The starting design is a 118-residue nanobody modelled against a DUF952 domain-containing protein from Pseudomonadota.

Target sequence: MSKIVFKIVTVREWSKATIDGVYSGSADDRRDGFIHLSAQHQLPGTLEKHFKDKGDLVLIAFEASTLGPELKWEQSRGGDLFPHLYGNLSVSEAMWQRHLQNDENGIPRIEEEWFVC

Starting nanobody: EVQLVESGGGLVQAGGSLRLSCAASGSISDSLILRWYRQAPGKQRELVASILIGDVTVYVDSVKGRFTISRDNAENTLYLQMNSLKPEDTAVYYCWDQEDSPVNKSYWGQGTQVTVSS

Modelled complex:
Amino acid sequence: MSKIVFKIVTVREWSKATIDGVYSGSADDRRDGFIHLSAQHQLPGTLEKHFKDKGDLVLIAFEASTLGPELKWEQSRGGDLFPHLYGNLSVSEAMWQRHLQNDENGIPRIEEEWFVC
Amino acid sequence: EVQLVESGGGLVQAGGSLRLSCAASGSISDSLILRWYRQAPGKQRELVASILIGDVTVYVDSVKGRFTISRDNAENTLYLQMNSLKPEDTAVYYCWDQEDSPVNKSYWGQGTQVTVSS
Repeated sequence: MSKIVFKIVTVREWSKATIDGVYSGSADDRRDGFIHLSAQHQLPGTLEKHFKDKGDLVLIAFEASTLGPELKWEQSRGGDLFPHLYGNLSVSEAMWQRHLQNDENGIPRIEEEWFVC
Repeated sequence: EVQLVESGGGLVQAGGSLRLSCAASGSISDSLILRWYRQAPGKQRELVASILIGDVTVYVDSVKGRFTISRDNAENTLYLQMNSLKPEDTAVYYCWDQEDSPVNKSYWGQGTQVTVSS
């Protein structure tokens, strides 16, 4: 299981969370009943599938151990386990935040150097 | 490493204005989050305003419409324009800078006193 998990949010969502102290999830997260997170290797697929041509996105990193027992790794199609948080993200527990810029195909770009082992 | 120095504080009558400055020793153009905090005597430090990358601004309700956060990347300076000041705005004001990096580093200024007399 990955030690670090990630959330992609809009700058406006994150701005509100930094005032509230917590992030309670996107509209989709609230419909599904948990916050959808990603492991590092899952980010390219998530960005392409769900965030293509979106602007003003921020990648937020969290240490999985700080999220407690409400973080569950659940299977999806293809056999991969995806991190689902049955709770809120605490802003004070964020490890770092990175603004995402889109590549020429409209896909938000991540840089390998951000994910120092 | 960034060092932050606040200035522009002082004594002002209620209804007055002050402009706080926070001079950075390094570049703030790469900062993900820049903020002003304040701490009144006997109280915990509280957020006042944030300016995020892309110049998205966020304010706490008690200062909305009265305070404006802004930055000048060429001068490496963060500002807080404070209008319609009230005695409850009396506090030490601190600037805060969080870098956009894979290892979160944040820097605090030493603070500047704002005193609003009734």

Numbering is sequential along each chain, without an antibody scheme. On a target helix, the binder's Leu52 (CDR2) rests against Val11 and Ser15, and its framework Leu47 against Ile19. Along a target strand, the binder's Leu32 (CDR1) meets Gln97, Ile53 (CDR2) meets His99, and Asp100 and Pro102 (CDR3) meet Arg98. Nothing here has been measured; all structures and binding effects are computed.

## Variant 1

If Ile33→Pro + Leu52→Ile is made, binding is predicted to be poorer. In the starting design, our incumbent, Ile33 grazes target Trp14 and Leu52 lies against the helix. The variant cannot be placed reliably; proline may distort CDR1, or isoleucine may fit the helix badly.

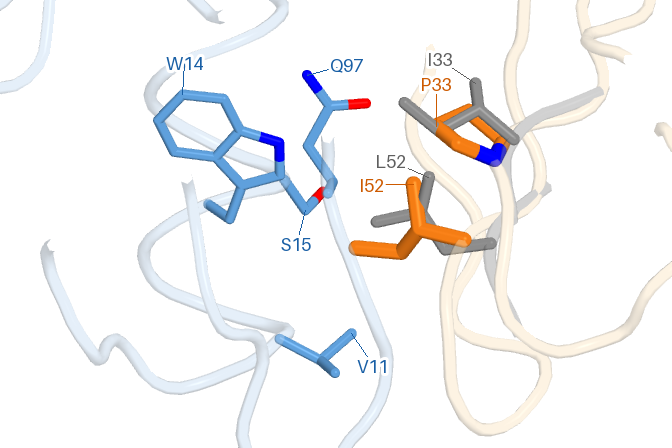
Ile33→Pro + Leu52→Ile overlaid on the earlier pose near target Val11, Trp14 and Ser15, with old side chains gray, new ones orange and target residues blue. Only one of the repeated predictions is pictured each time, with dashes for its possible hydrogen bonds; a bond that most other predictions lack is treated as absent in the text.

## Variant 2

Ser101→Ala + Asn104→His renders the modelled binder less sticky. Both original CDR3 residues lightly touch the target between Ala94 and Arg98. Their small polar side chains may help seat the loop, but the variant has no dependable pose to inspect.

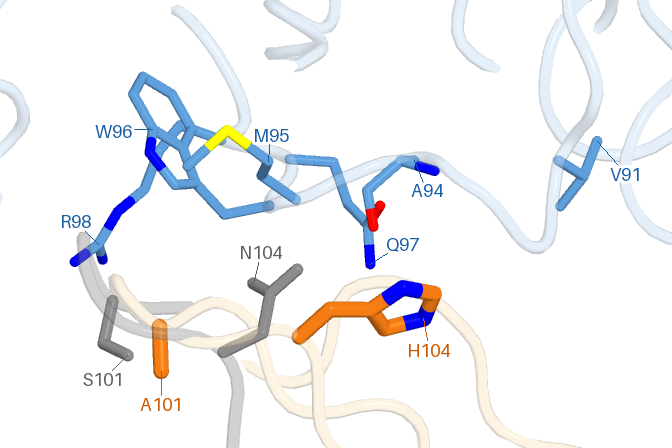
Ser101→Ala + Asn104→His beside target Ala94 through Arg98.

## Variant 3

Incorporating Ile33→Gln + Arg35→Thr is expected to reduce affinity. In the incumbent, these CDR1 residues brush target Trp14 and Thr18, respectively. The variant's placement is uncertain, perhaps because one position loses hydrophobicity and the other loses reach.

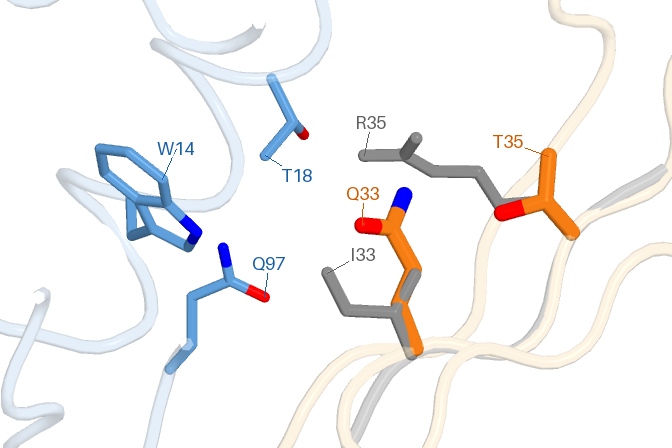
Ile33→Gln + Arg35→Thr overlaid on the earlier pose near target Trp14 and Thr18.

## Variant 4

In the Leu52→Trp + Asn104→Ile variant, predicted recognition is poorer than in the incumbent. No convincing arrangement emerges. Tryptophan may crowd target Val11 and Ser15, where leucine fits, while isoleucine removes a polar amide beside the strand.

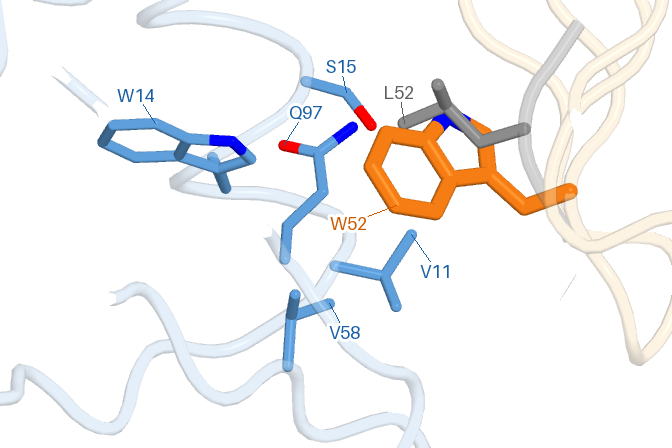
Leu52→Trp near target Val11, Trp14 and Ser15.

## Variant 5

With Asn104→Arg + Lys105→Arg, binding is expected to be weaker. Binder Asn104 skims target Ala94 through Gln97, whereas Lys105 has no lasting contact. The variant docks inconclusively; arginine may be too long for position 104.

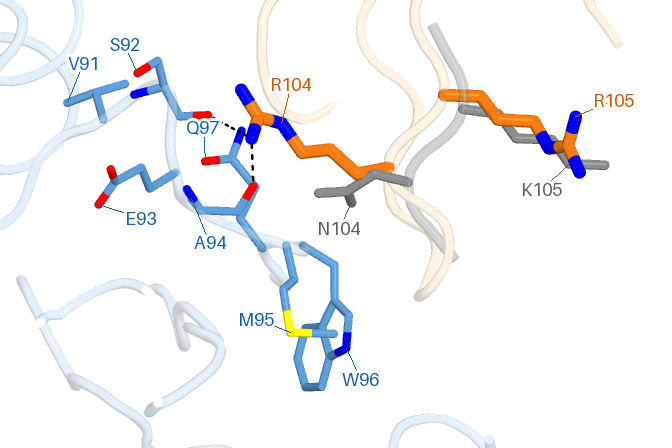
Asn104→Arg + Lys105→Arg beside target Val91 through Gln97.

## Variant 6

Val56→Ile + Val103→Tyr renders the binder stickier in the prediction. Neither valine steadily touches the target, but Ile56 in CDR2 just reaches target Arg12 and Asp56, and Tyr103 in CDR3 brushes Met95 and Trp96. Larger side chains plausibly extend the interface. Both mutations carry forward.

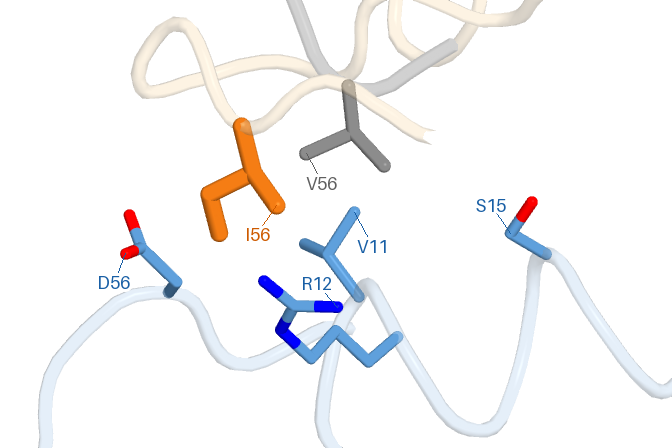
Val56→Ile near target Arg12 and Asp56.

## Variant 7

Incorporating Arg35→His + Ile53→Thr is predicted to reduce affinity sharply. In the new incumbent, Arg35 hydrogen-bonds to target Ser15, including its backbone, and Thr18, and leans on Ile19. Binder Ile53 sits against target Val11 and His99. The variant lacks a reliable pose: histidine probably cannot reach as far, and threonine offers less nonpolar surface.

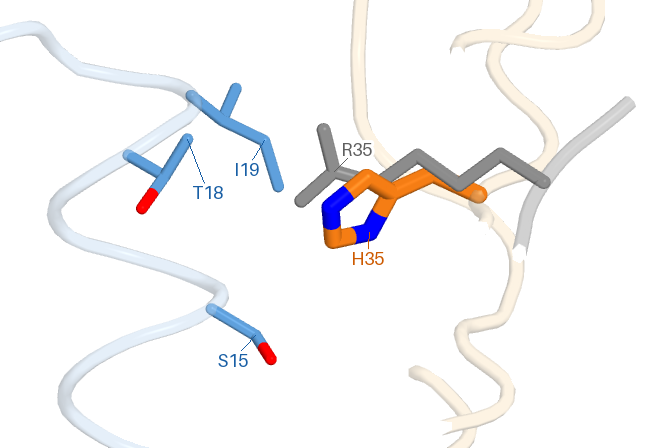
Arg35→His beside target Ser15, Thr18 and Ile19.

## Variant 8

In the Ser101→Thr + Tyr103→Val variant, computed recognition roughly equals the incumbent's. Glancing contacts become firmer, with Thr101 against target Arg98 and Val103 against Ala94, Met95 and Trp96. The contacts do not explain why this brings no gain, and the incumbent stays.

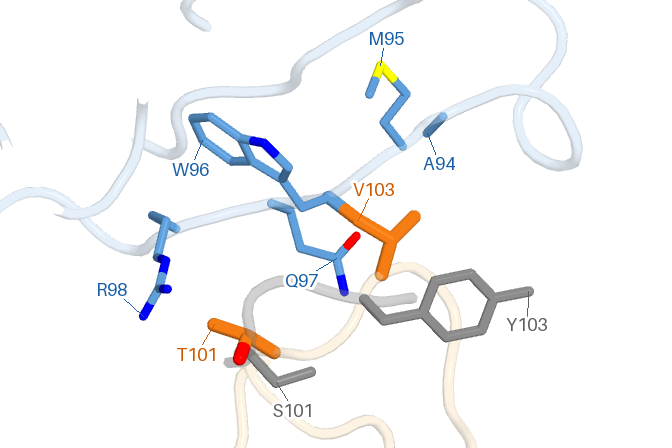
Ser101→Thr + Tyr103→Val along target Ala94 through Arg98.

## Variant 9

If Asp100→Ser + Tyr103→Val is made, binding is predicted to be far better. Binder Asp100 lies on target Arg98 and hydrogen-bonds to the His99 backbone; Ser100 instead bonds backbone to backbone with Gln97. Val103 settles against target Ala94, Trp96 and Gln97, and binder Leu32 gains contact with His99.

CDR3 appears to pair better with the strand. Since Val103 brings no gain alongside Thr101, serine may matter more, although neither mutation is tested alone. Both are kept.

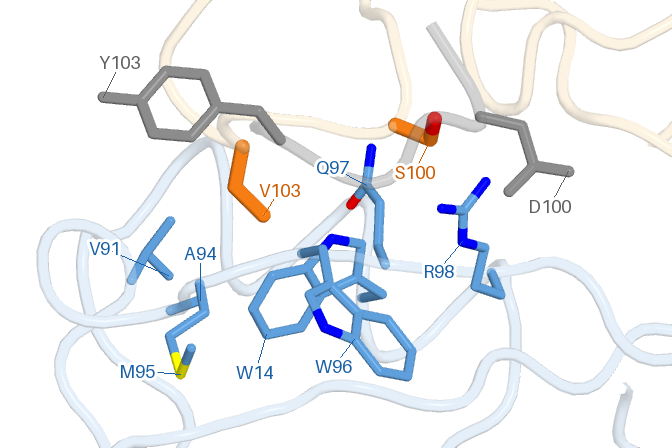
Asp100→Ser + Tyr103→Val near target Trp14 and Ala94 through Arg98.

## Variant 10

Ser100→Lys + Pro102→Gly leaves the modelled binder about as sticky as before. Lys100 still bonds through its backbone to target Gln97, and binder position 102 trades a light touch on Met95 for one on Gln97. A main-chain bond may explain the tolerance for such a different side chain. Neither mutation is kept.

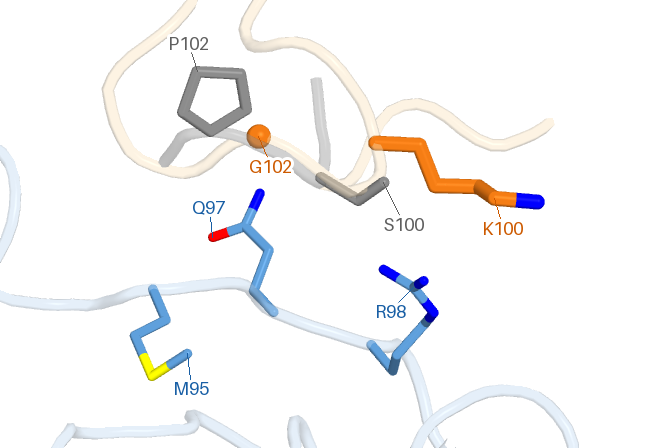
Ser100→Lys + Pro102→Gly beside target Met95, Gln97 and Arg98.

## Variant 11

Incorporating Arg35→Gln + Leu52→Glu is expected to reduce affinity greatly. Binder Arg35 supplies hydrogen bonds to the helix, while Leu52 covers target Val11, Arg12 and Ser15. No trustworthy pose remains. Glutamine may be too short, and glutamate may suit this packing site poorly despite the nearby positive Arg12.

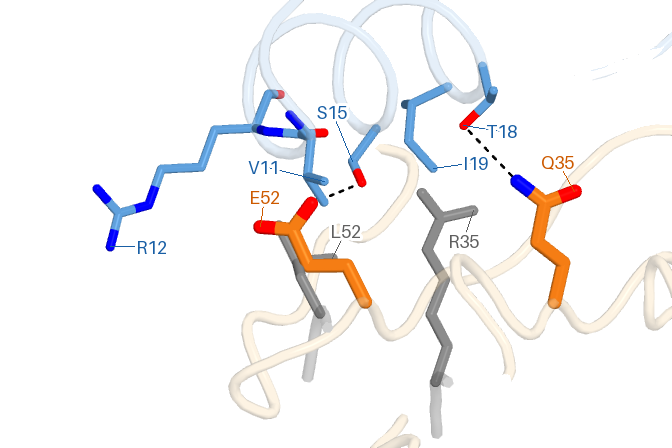
Arg35→Gln + Leu52→Glu near target Val11, Arg12, Ser15 and Thr18.

## Variant 12

In the Leu32→Asn + Leu52→Tyr variant, predicted recognition is far poorer. The incumbent's Leu32 nestles among target Val58, Gln97 and His99, while its Leu52 holds the helix. The variant's position is unresolved; asparagine may be too polar for the first site, or tyrosine too bulky for the second.

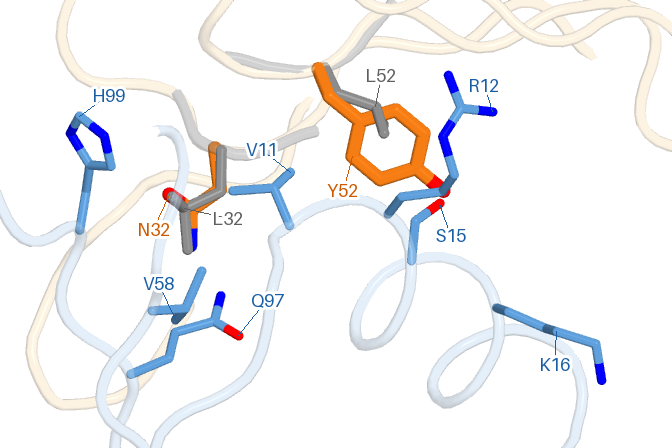
Leu32→Asn + Leu52→Tyr overlaid on the earlier pose near target Val11, Ser15, Val58 and His99.

## Variant 13

With Ile56→Thr + Ser100→Ala, binding is expected to be poorer. Ala100 preserves the backbone bond to target Gln97, but Thr56 only grazes target Arg12, where isoleucine packs. Either the looser contact or the missing serine hydroxyl could be responsible.

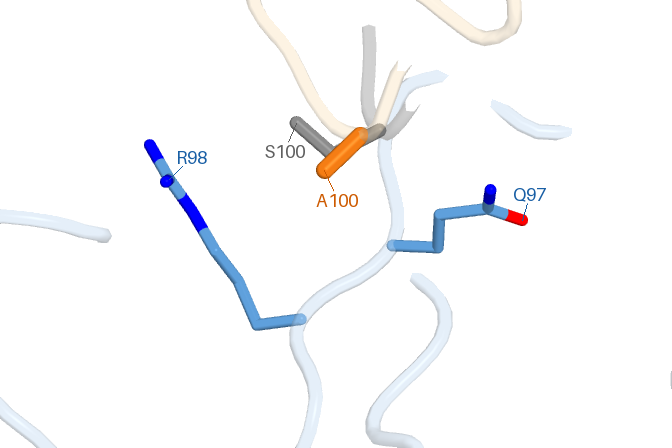
Ser100→Ala beside target Gln97 and Arg98.

## Variant 14

Val58→Asp + Glu99→Arg renders the modelled binder much stickier. Binder position 58, in CDR2, loses its faint contact with target Arg12. In CDR3, Arg99 retains glutamate's backbone bond to target Gln97, and Val103 gains one to the same residue.

Neither new side chain has a contact that explains the gain; the altered charges may favor a better loop shape. This variant becomes the incumbent.

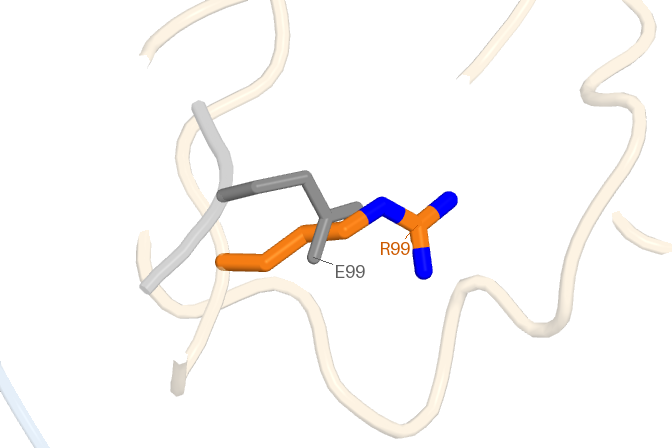
Glu99→Arg, with no target residue near enough to draw.

## Variant 15

Incorporating Arg99→Pro + Asn104→Arg is predicted to reduce affinity steeply. Binder Asn104 hydrogen-bonds to the backbones of target Val91 and Ala94, rests on Ala94 and pairs its main chain with Met95. Arg104 loses all of this. Pro99 keeps its backbone bond to target Gln97, but Val103 does not, suggesting that the loop partly lifts away.

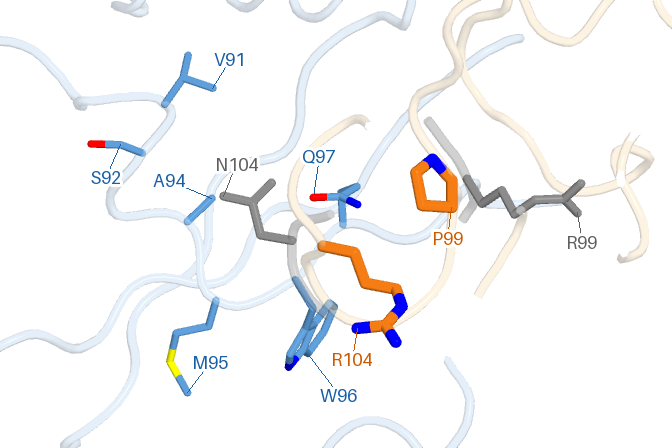
Arg99→Pro + Asn104→Arg near target Val91, Ala94, Met95 and Gln97.

## Variant 16

In the Leu52→Phe + Asn104→Gln variant, computed recognition is far poorer than in the incumbent. Phe52 keeps leucine's helix partners, though binder Ile53 loses target Val11. Gln104 gives up asparagine's hydrogen bonds and merely brushes target Ser92, so one extra methylene may misplace the amide. A new salt bridge from binder Asp58 to target Arg12 does not compensate.

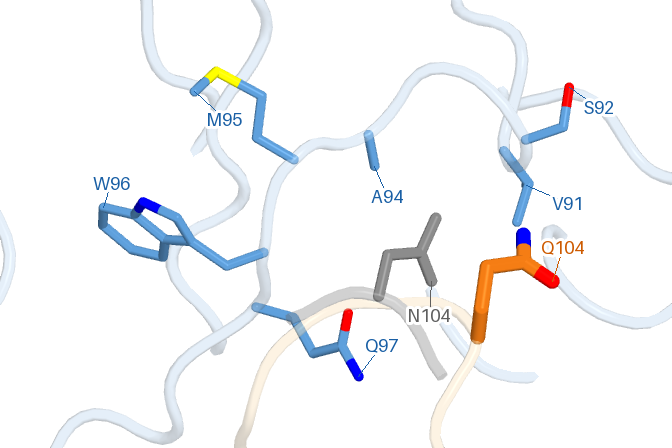
Asn104→Gln near target Val91, Ser92, Ala94 and Met95.

## What the target favors

The best design is variant 14, predicted to bind far better than the start. It carries Val56→Ile + Val58→Asp + Glu99→Arg + Asp100→Ser, with position 103 back to valine.

Final sequence: EVQLVESGGGLVQAGGSLRLSCAASGSISDSLILRWYRQAPGKQRELVASILIGDITDYVDSVKGRFTISRDNAENTLYLQMNSLKPEDTAVYYCWDQRSSPVNKSYWGQGTQVTVSS

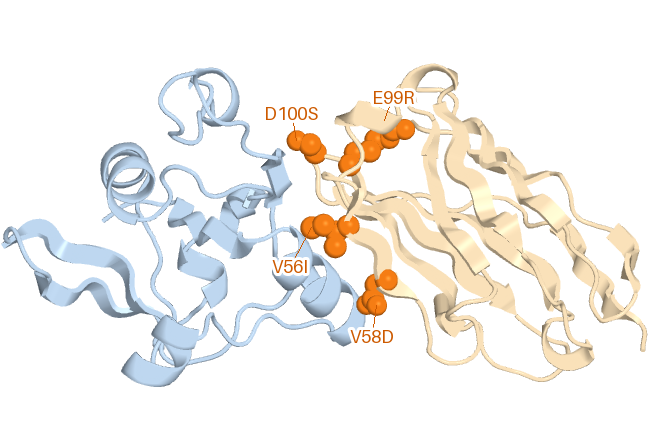
The final complex, with the target pale blue, the binder pale orange and side chains that differ from the start as orange spheres.

The predictions favor medium-sized aliphatic side chains in CDR1 and CDR2: Leu32 against target Val58, Gln97 and His99, Leu52 against Val11, Arg12 and Ser15, and Ile53 bridging Val11 and His99. They also favor a long hydrogen-bond donor, binder Arg35, reaching target Ser15 and Thr18.

Along the strand, they favor a CDR3 that offers its backbone. In the final model, binder Arg99, Ser101 and Val103 all bond this way to target Gln97. Small polar side chains complete the fit: Ser100 now bonds to the target's His99 backbone, and Asn104 to those of Val91 and Ala94.

The predictions argue against aromatic, charged or beta-branched replacements for binder Leu52, shorter residues at 35, polar ones at 32 or 53, and larger or nonpolar ones at 104. Because every mutation comes paired with another, these single-position preferences remain inferences.